Nanobody design against ribosomal silencing factor RsfS

A tryptophan on a loop is the landmark of this site on RsfS, which also takes in a largely hydrophobic stretch of strands bordered by acidic residues. The structures and binding effects described here all come from prediction, so they are plausible estimates and not measurements.

Target sequence: MTTEAQVIKTQLPNPPPSVPALLASVHAALEELKAKDAVEIDVRGKSSVADYLVIASGTSTRHVKSIGDEVVRFAKDLGVMPLGVEGEREAEWVLVDLGDVIVHVMLPRVREFYALERLWTVGDQPPSSADGEQQEAG

Starting nanobody: QVQLVQSGGGLVQAGGSLRLSCAASVRPSLIRSMGWYRQAPGKQRELVADINAGGNTNYADSGKGRFTISRDNAKNTVYLQMNRLKPEDTAVYYCHARLFPSPNGEAWGQGTQVTVSS

Folding the sequences together gives this model.
């Protein structure tokens, strides 16, 4: 009897959350804290590191940070540990990396400036360097 | 801190090929774009090619049709395949990355010399 076969036959700990369940958890956290203008982008086939991106706005740096914290809390309650959280100090743009789902929470002016959605949206693919090569660098 | 480690480069005769590699020290999810710039003596640093997180590529006219950028996300590495090299391609080539979240997240590699003799 192989250890793999024995593990399969015994009740495993709770199965890992499905991607739809993880997405639902993210959207619930966004709704709980009243994040603005949430969008979900399917990036399968364009990104080998995630299945979906979720992008939303907060109305202030405090709100952006709170939304990011809530996304993290809901994910942990679902059994998903974040791979990382970036941008919390300034909180103009917070990235929560949940593996299969990556969440961006941004101030509206930052979101408009970087036009992040255009990187993956169908039929609109601006050159990344043209979109802010000078502005993003400096 | 983000590190970009370059490999490849060197001396090649005109018409030859080289492959440049650049490995990043951060998770691929944090990389918005990666690519190469080059700088010949007395000239400004110029874009050669880049590839963004969505997989879209951008090429400068000078290398279009001869250079191909590609990405291996499992190795967190981008490659620049340079074919039909010309003496005009002689320069120091720098790997460059833009990161999420920004406004100021970028990194540069150490540079590698490419020399194309006639």
């Amino acid at each position: 009897m192989t250890t793999e076969a024995q593990v399969i036959k015994t009740q495993l700990p709770n199965p890992p959350p499905s991607v739809p369940a993880l997405l639902a958890s993210v959207h619930a956290a966004l709704e709980e804290l009243k994040a603005k203008d949430a969008v979900e982008i399917d990036v399968r086939g364009k990104s080998s590191v995630a299945d979906y991106l979720v992008i939303a706005s907060g109305t202030s740096t405090r709100h952006v940070k709170s939304i990011g914290d809530e996304v993290v809390r809901f994910a942990k309650d679902l059994g998903v540990m974040p791979l990382g959280v970036e941008g919390e100090r300034e909180a103009e743009w917070v990235l929560v990396d949940l593996g299969d789902v990556i969440v961006h929470v941004m101030l509206p002016r930052v979101r408009e400036f970087y036009a992040l959605e255009r990187l993956w949206t169908v039929g609109d693919q601006p050159p990344s360097s043209a979109d802010g090569e000078q502005q993003e660098a400096g | 801190q983000v590190q970009l480690v370059q490999s490849g480069g060197g001396l090649v005769q005109a018409g030859g090929s080289l492959r440049l590699s650049c490995a990043a020290s951060v998770r691929p999810s944090l990389i918005r774009s990666m690519g190469w710039y080059r700088q010949a003596p007395g000239k400004q640093r110029e874009l050669v090619a880049d590839i963004n997180a969505g997989g879209n590529t951008n090429y400068a006219d000078s290398g279009k049709g001869r250079f191909t950028i590609s990405r291996d996300n499992a190795k967190n590495t981008v490659y620049l395949q340079m074919n039909r090299l010309k003496p005009e391609d002689t320069a120091v080539y720098y790997c460059h990355a833009r990161l999420f979240p920004s406004p100021n997240g970028e990194a540069w590699g150490q540079g590698t010399q490419v020399t194309v003799s006639s």

Numbering is sequential along each chain, not by an antibody scheme. Every swap is in the binder, and each variant is built on and compared with the template, the best design so far.

1. The swaps are A to F at position 53, G to Y at 55 and N to L at 58, all in CDR2. A53 packs against target W120, while G55 and N58 only graze target K46 and S129. The variant is predicted to impair binding and is dropped. In a shifted pose, F53 adds contacts with target S47, V49 and L53, Y55 lies against target S47 and hydrogen-bonds to S48, and L58 finds no steady partner. The added contacts do not explain the loss.

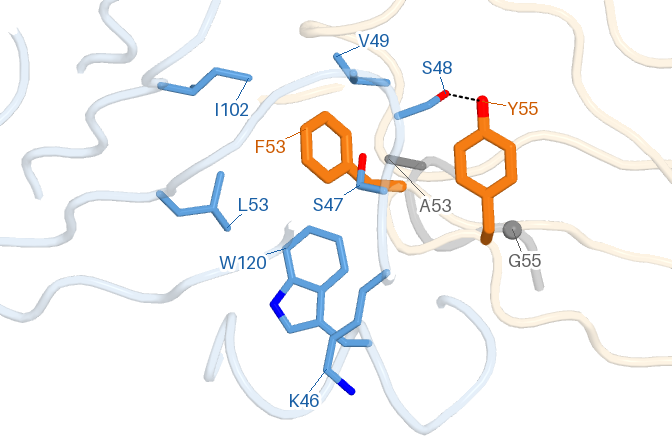
A to F at 53 and G to Y at 55 near target S47, S48, V49 and W120, with old side chains gray, new ones orange and target residues blue. The close-ups each come from a single predicted structure, whose polar contacts are dashed; the text goes by what most predictions agree on, which may be fewer bonds.

2. This variant pairs P to L at position 28 in CDR1 with N to R at 56 in CDR2. P28 rests on target V49, and N56 brushes target L119. The calculation strongly disfavors the pair, and the template stands. No reliable pose emerges, so neither swap can be singled out.

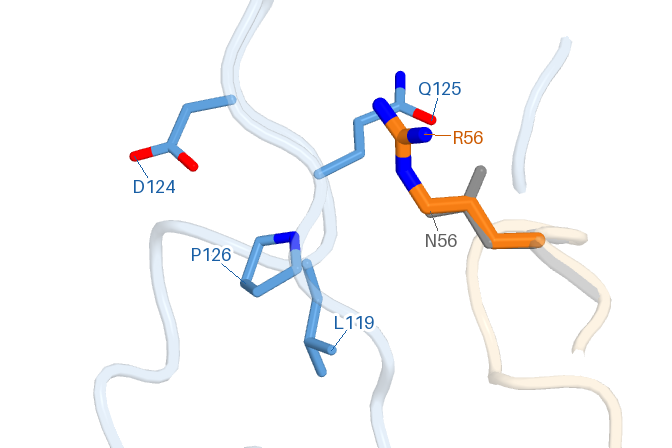
N to R at 56, overlaid on the template pose, near target L119, D124 and Q125.

3. N to R at position 56 is now made alone, replacing the asparagine that skims target L119. It is predicted to be highly deleterious and is discarded. The complex again lacks a dependable pose, so the arginine is enough to upset this template, though no contacts show why.

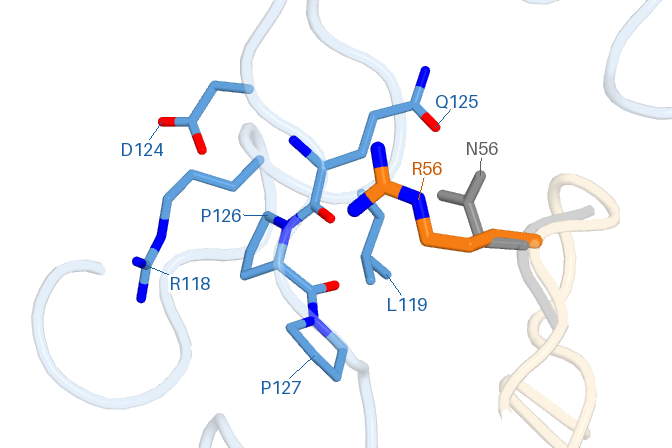
N to R at 56, overlaid on the template pose, near target R118, L119 and Q125.

4. The swaps are P to L at position 28, A to Y at 53 and, in CDR3, F to M at 100. P28 touches target V49, A53 touches target W120, and F100 spans target W93, L95, H104, L116, L119 and W120. The variant outperforms in silico and becomes the template. The pose moves, and Y53 packs against target L53, H104, L119 and W120, hydrogen-bonding to H104. M100 keeps target W93, L95 and H104, while L28 only grazes V49. Binder N73 gains a hydrogen bond to the target S48 backbone, binder P101 reaches L95, and binder S102 leaves Y114. The slimmer methionine may make room for the tyrosine, but the credit belongs to the set.

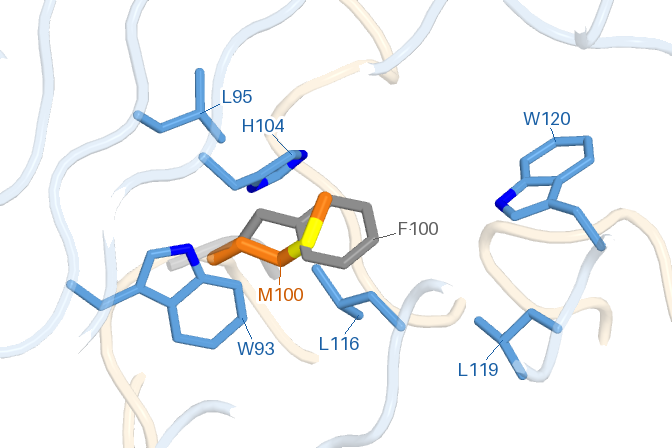
F to M at 100 among target W93, L95, H104, L116, L119 and W120.

5. Here the swaps are L to R at position 30 in CDR1 and N to D at 58. L30 lies against target E86 and L95, and N58 has no steady contact. The pair is predicted to be neutral and is not kept. R30 forms a salt bridge with target E86 but leaves L95, and D58 stays unengaged. As the pose shifts, binder Y53 loses its hydrogen bond to target H104, so gains and losses may cancel.

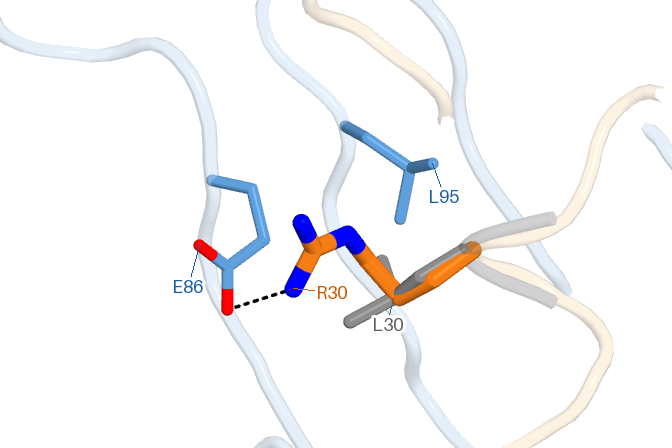
L to R at 30 beside target E86 and L95.

6. R to L at position 32 in CDR1 comes with N to R at 56. R32 packs against target Y114, and N56 lightly touches target L119 and G123. The calculation favors this variant, making it the new template. In an adjusted pose, L32 keeps the Y114 contact and R56 settles against target Q125. Leucine plausibly suits an aromatic face without bringing a charge, though its effect is not isolated. The arginine that was disfavored in variants 2 and 3 is accommodated here, so its effect seems to depend on the surrounding residues.

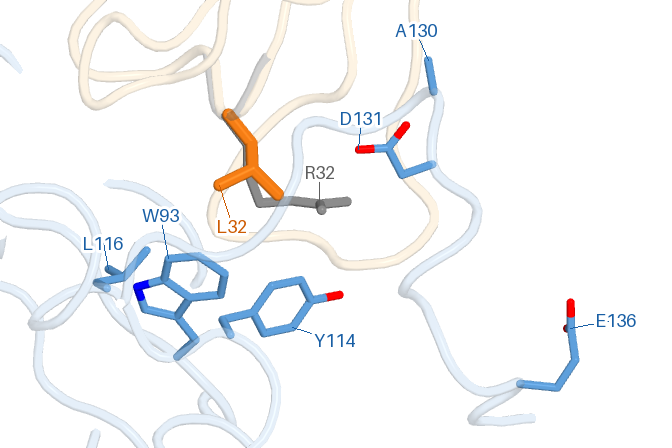
R to L at 32 near target W93, Y114 and L116.

7. The swap is G to A at position 54 in CDR2, where the glycine barely meets target K46, L119 and W120. Predicted binding is essentially unchanged, and the glycine stays. A54 packs against target L119 and W120, but the pose shifts and binder Y53 loses L119. The methyl group appears to trade one contact for another.

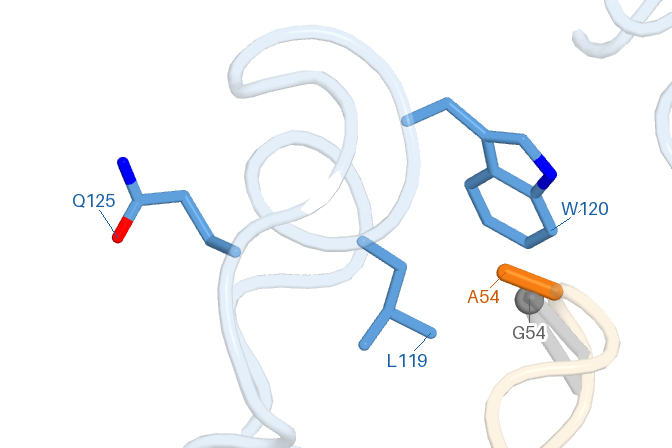
G to A at 54 near target L119, W120 and Q125.

8. This variant combines L to P at position 30, L to M at 32 and R to S at 56. The old residues contact target E86 and L95, Y114, and Q125, respectively. It underperforms badly in silico and is set aside. No trustworthy pose results. Proline may distort CDR1, but the other swaps could also contribute.

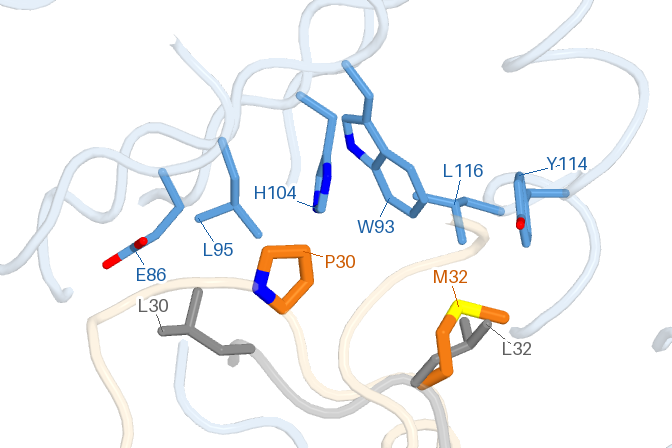
L to P at 30 and L to M at 32, overlaid on the template pose, near target E86, L95 and Y114.

9. The swap is R to Y at position 27 in CDR1. R27 packs against target L83 and forms a salt bridge with target D97. The change is predicted to impair binding severely, so the arginine remains. The variant has no well-defined pose. Tyrosine cannot supply the positive charge, which suggests that the pairing with D97 helps anchor the binder.

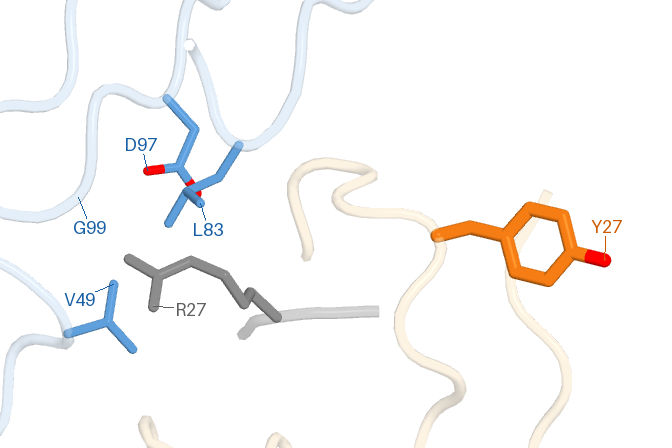
R to Y at 27, overlaid on the template pose, near target L83 and D97.

10. The swaps are S to F at position 33, D to S at 50 and N to H at 104, in CDR1, CDR2 and CDR3, respectively. The old residues just brush S129, A130 and G138 in the target's tail. The set is predicted to be neutral and is not carried forward. The pose shifts, but none of the new side chains holds a steady contact, so these positions probably lie outside the working interface.

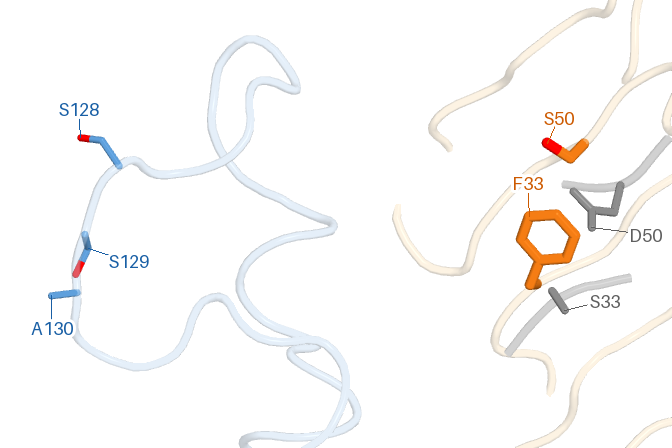
S to F at 33 and D to S at 50 near target S128, S129 and A130.

11. R to I at position 27 is combined with L to H at 30 and D to N at 50. R27 engages target L83 and D97, L30 contacts target E86 and L95, and D50 grazes target A130. The calculation heavily disfavors the variant, leaving the template in place. No credible pose is found. Removing the charge at 27 is a likely cause, given variant 9, though it is not isolated here.

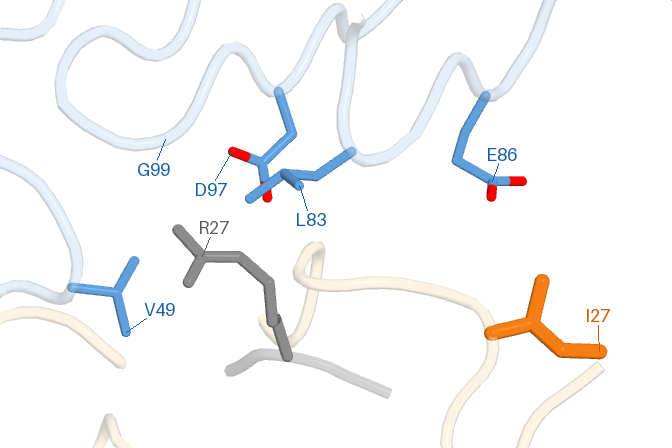
R to I at 27, overlaid on the template pose, near target L83, E86 and D97.

12. The swap is G to I at position 54, the glycine lying in faint contact with target K46, L119 and W120. It is predicted to be strongly deleterious and is rejected. I54 packs against target L119 and W120 in a displaced pose. Binder R27 gains a hydrogen bond to the target L83 backbone, while binder N73 loses one to the S47 backbone. Since alanine is tolerated, a bulky branched side chain probably crowds the interface or strains the loop.

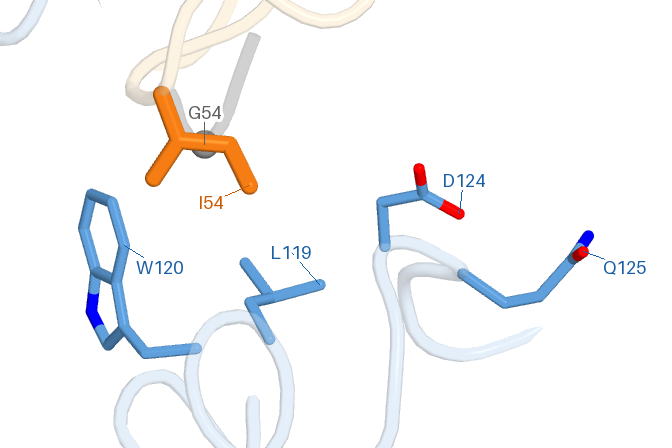
G to I at 54 near target L119, W120 and Q125.

13. R to P at position 56 replaces the arginine resting on target Q125. The variant underperforms in silico, and R56 is retained. P56 hardly reaches Q125, the pose shifts, and binder Y53 loses its hydrogen bond to target H104. Proline's rigid backbone may reshape CDR2.

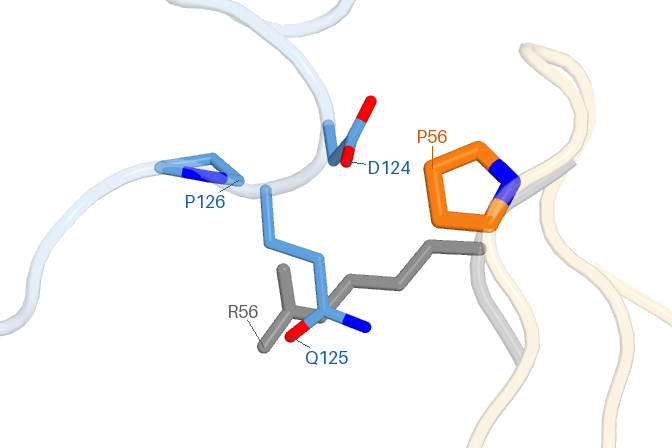
R to P at 56 near target D124, Q125 and P126.

14. The swap is Y to F at position 53. Y53 packs against target L53, H104, L119 and W120 and hydrogen-bonds to H104. The calculation disfavors the change, so tyrosine stays. In a shifted pose, F53 contacts target L53, I102 and W120 but loses H104 and L119, and binder S29 leaves I102. Only the hydroxyl is removed, so its bond to the histidine likely helps seat the ring.

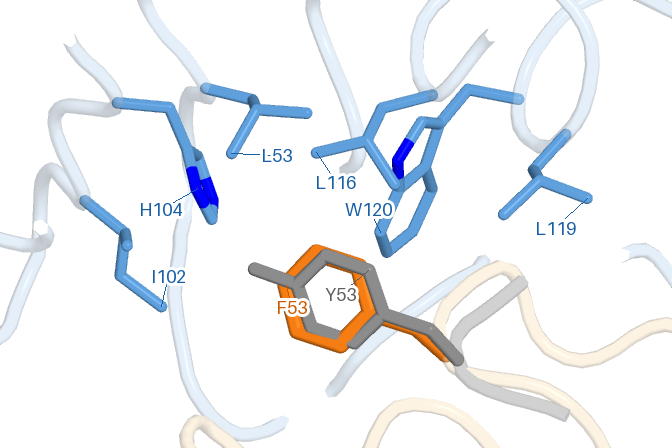
Y to F at 53 among target L53, I102, H104, L119 and W120.

15. L to R at position 30 is made alone, replacing the leucine against target E86 and L95. It is predicted to improve binding and becomes the template. R30 gives up L95 but packs against E86 and forms a salt bridge with it, and binder Y53 keeps its hydrogen bond. A positive partner probably suits the glutamate better than leucine does. Variant 5 has a different template and an accompanying swap, either of which could explain its neutral result.

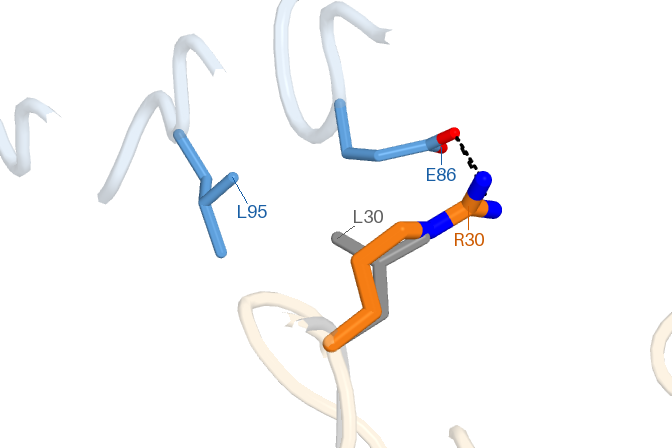
L to R at 30 next to target E86 and L95.

Variant 15 is the best overall and is predicted to bind far better than the starting nanobody, with a confidently modelled interface. It carries L28, R30, L32, Y53, R56 and M100.

Final nanobody: QVQLVQSGGGLVQAGGSLRLSCAASVRLSRILSMGWYRQAPGKQRELVADINYGGRTNYADSGKGRFTISRDNAKNTVYLQMNRLKPEDTAVYYCHARLMPSPNGEAWGQGTQVTVSS

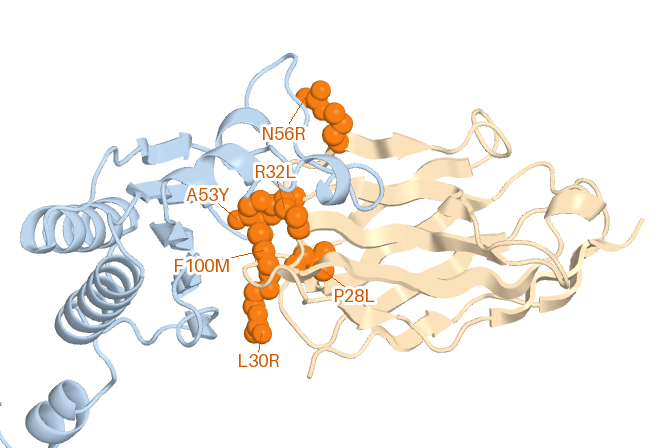
The final complex, with the target pale blue, the binder pale orange and side chains that differ from the start as orange spheres.

The predictions favor a binder that meets the site's acidic edge with positive charge: R27 for target D97 and R30 for target E86, with binder S29 also hydrogen-bonding to D97. At position 53 they favor tyrosine, whose ring fits among target L53, L119 and W120 while its hydroxyl reaches H104. Nonpolar side chains cover the rest, with binder M100 and P101 around target W93 and binder L32 on target Y114, although the swaps at 32 and 100 are favored only in combinations. Framework R71 and N73 add hydrogen bonds to the target S47 backbone.

The calculations argue against losing the arginine at 27 or the hydroxyl at 53, adding branched bulk at 54, or placing proline at 56. Arginine at 56 is favored only in context, and swaps facing the target's tail bring no predicted gain.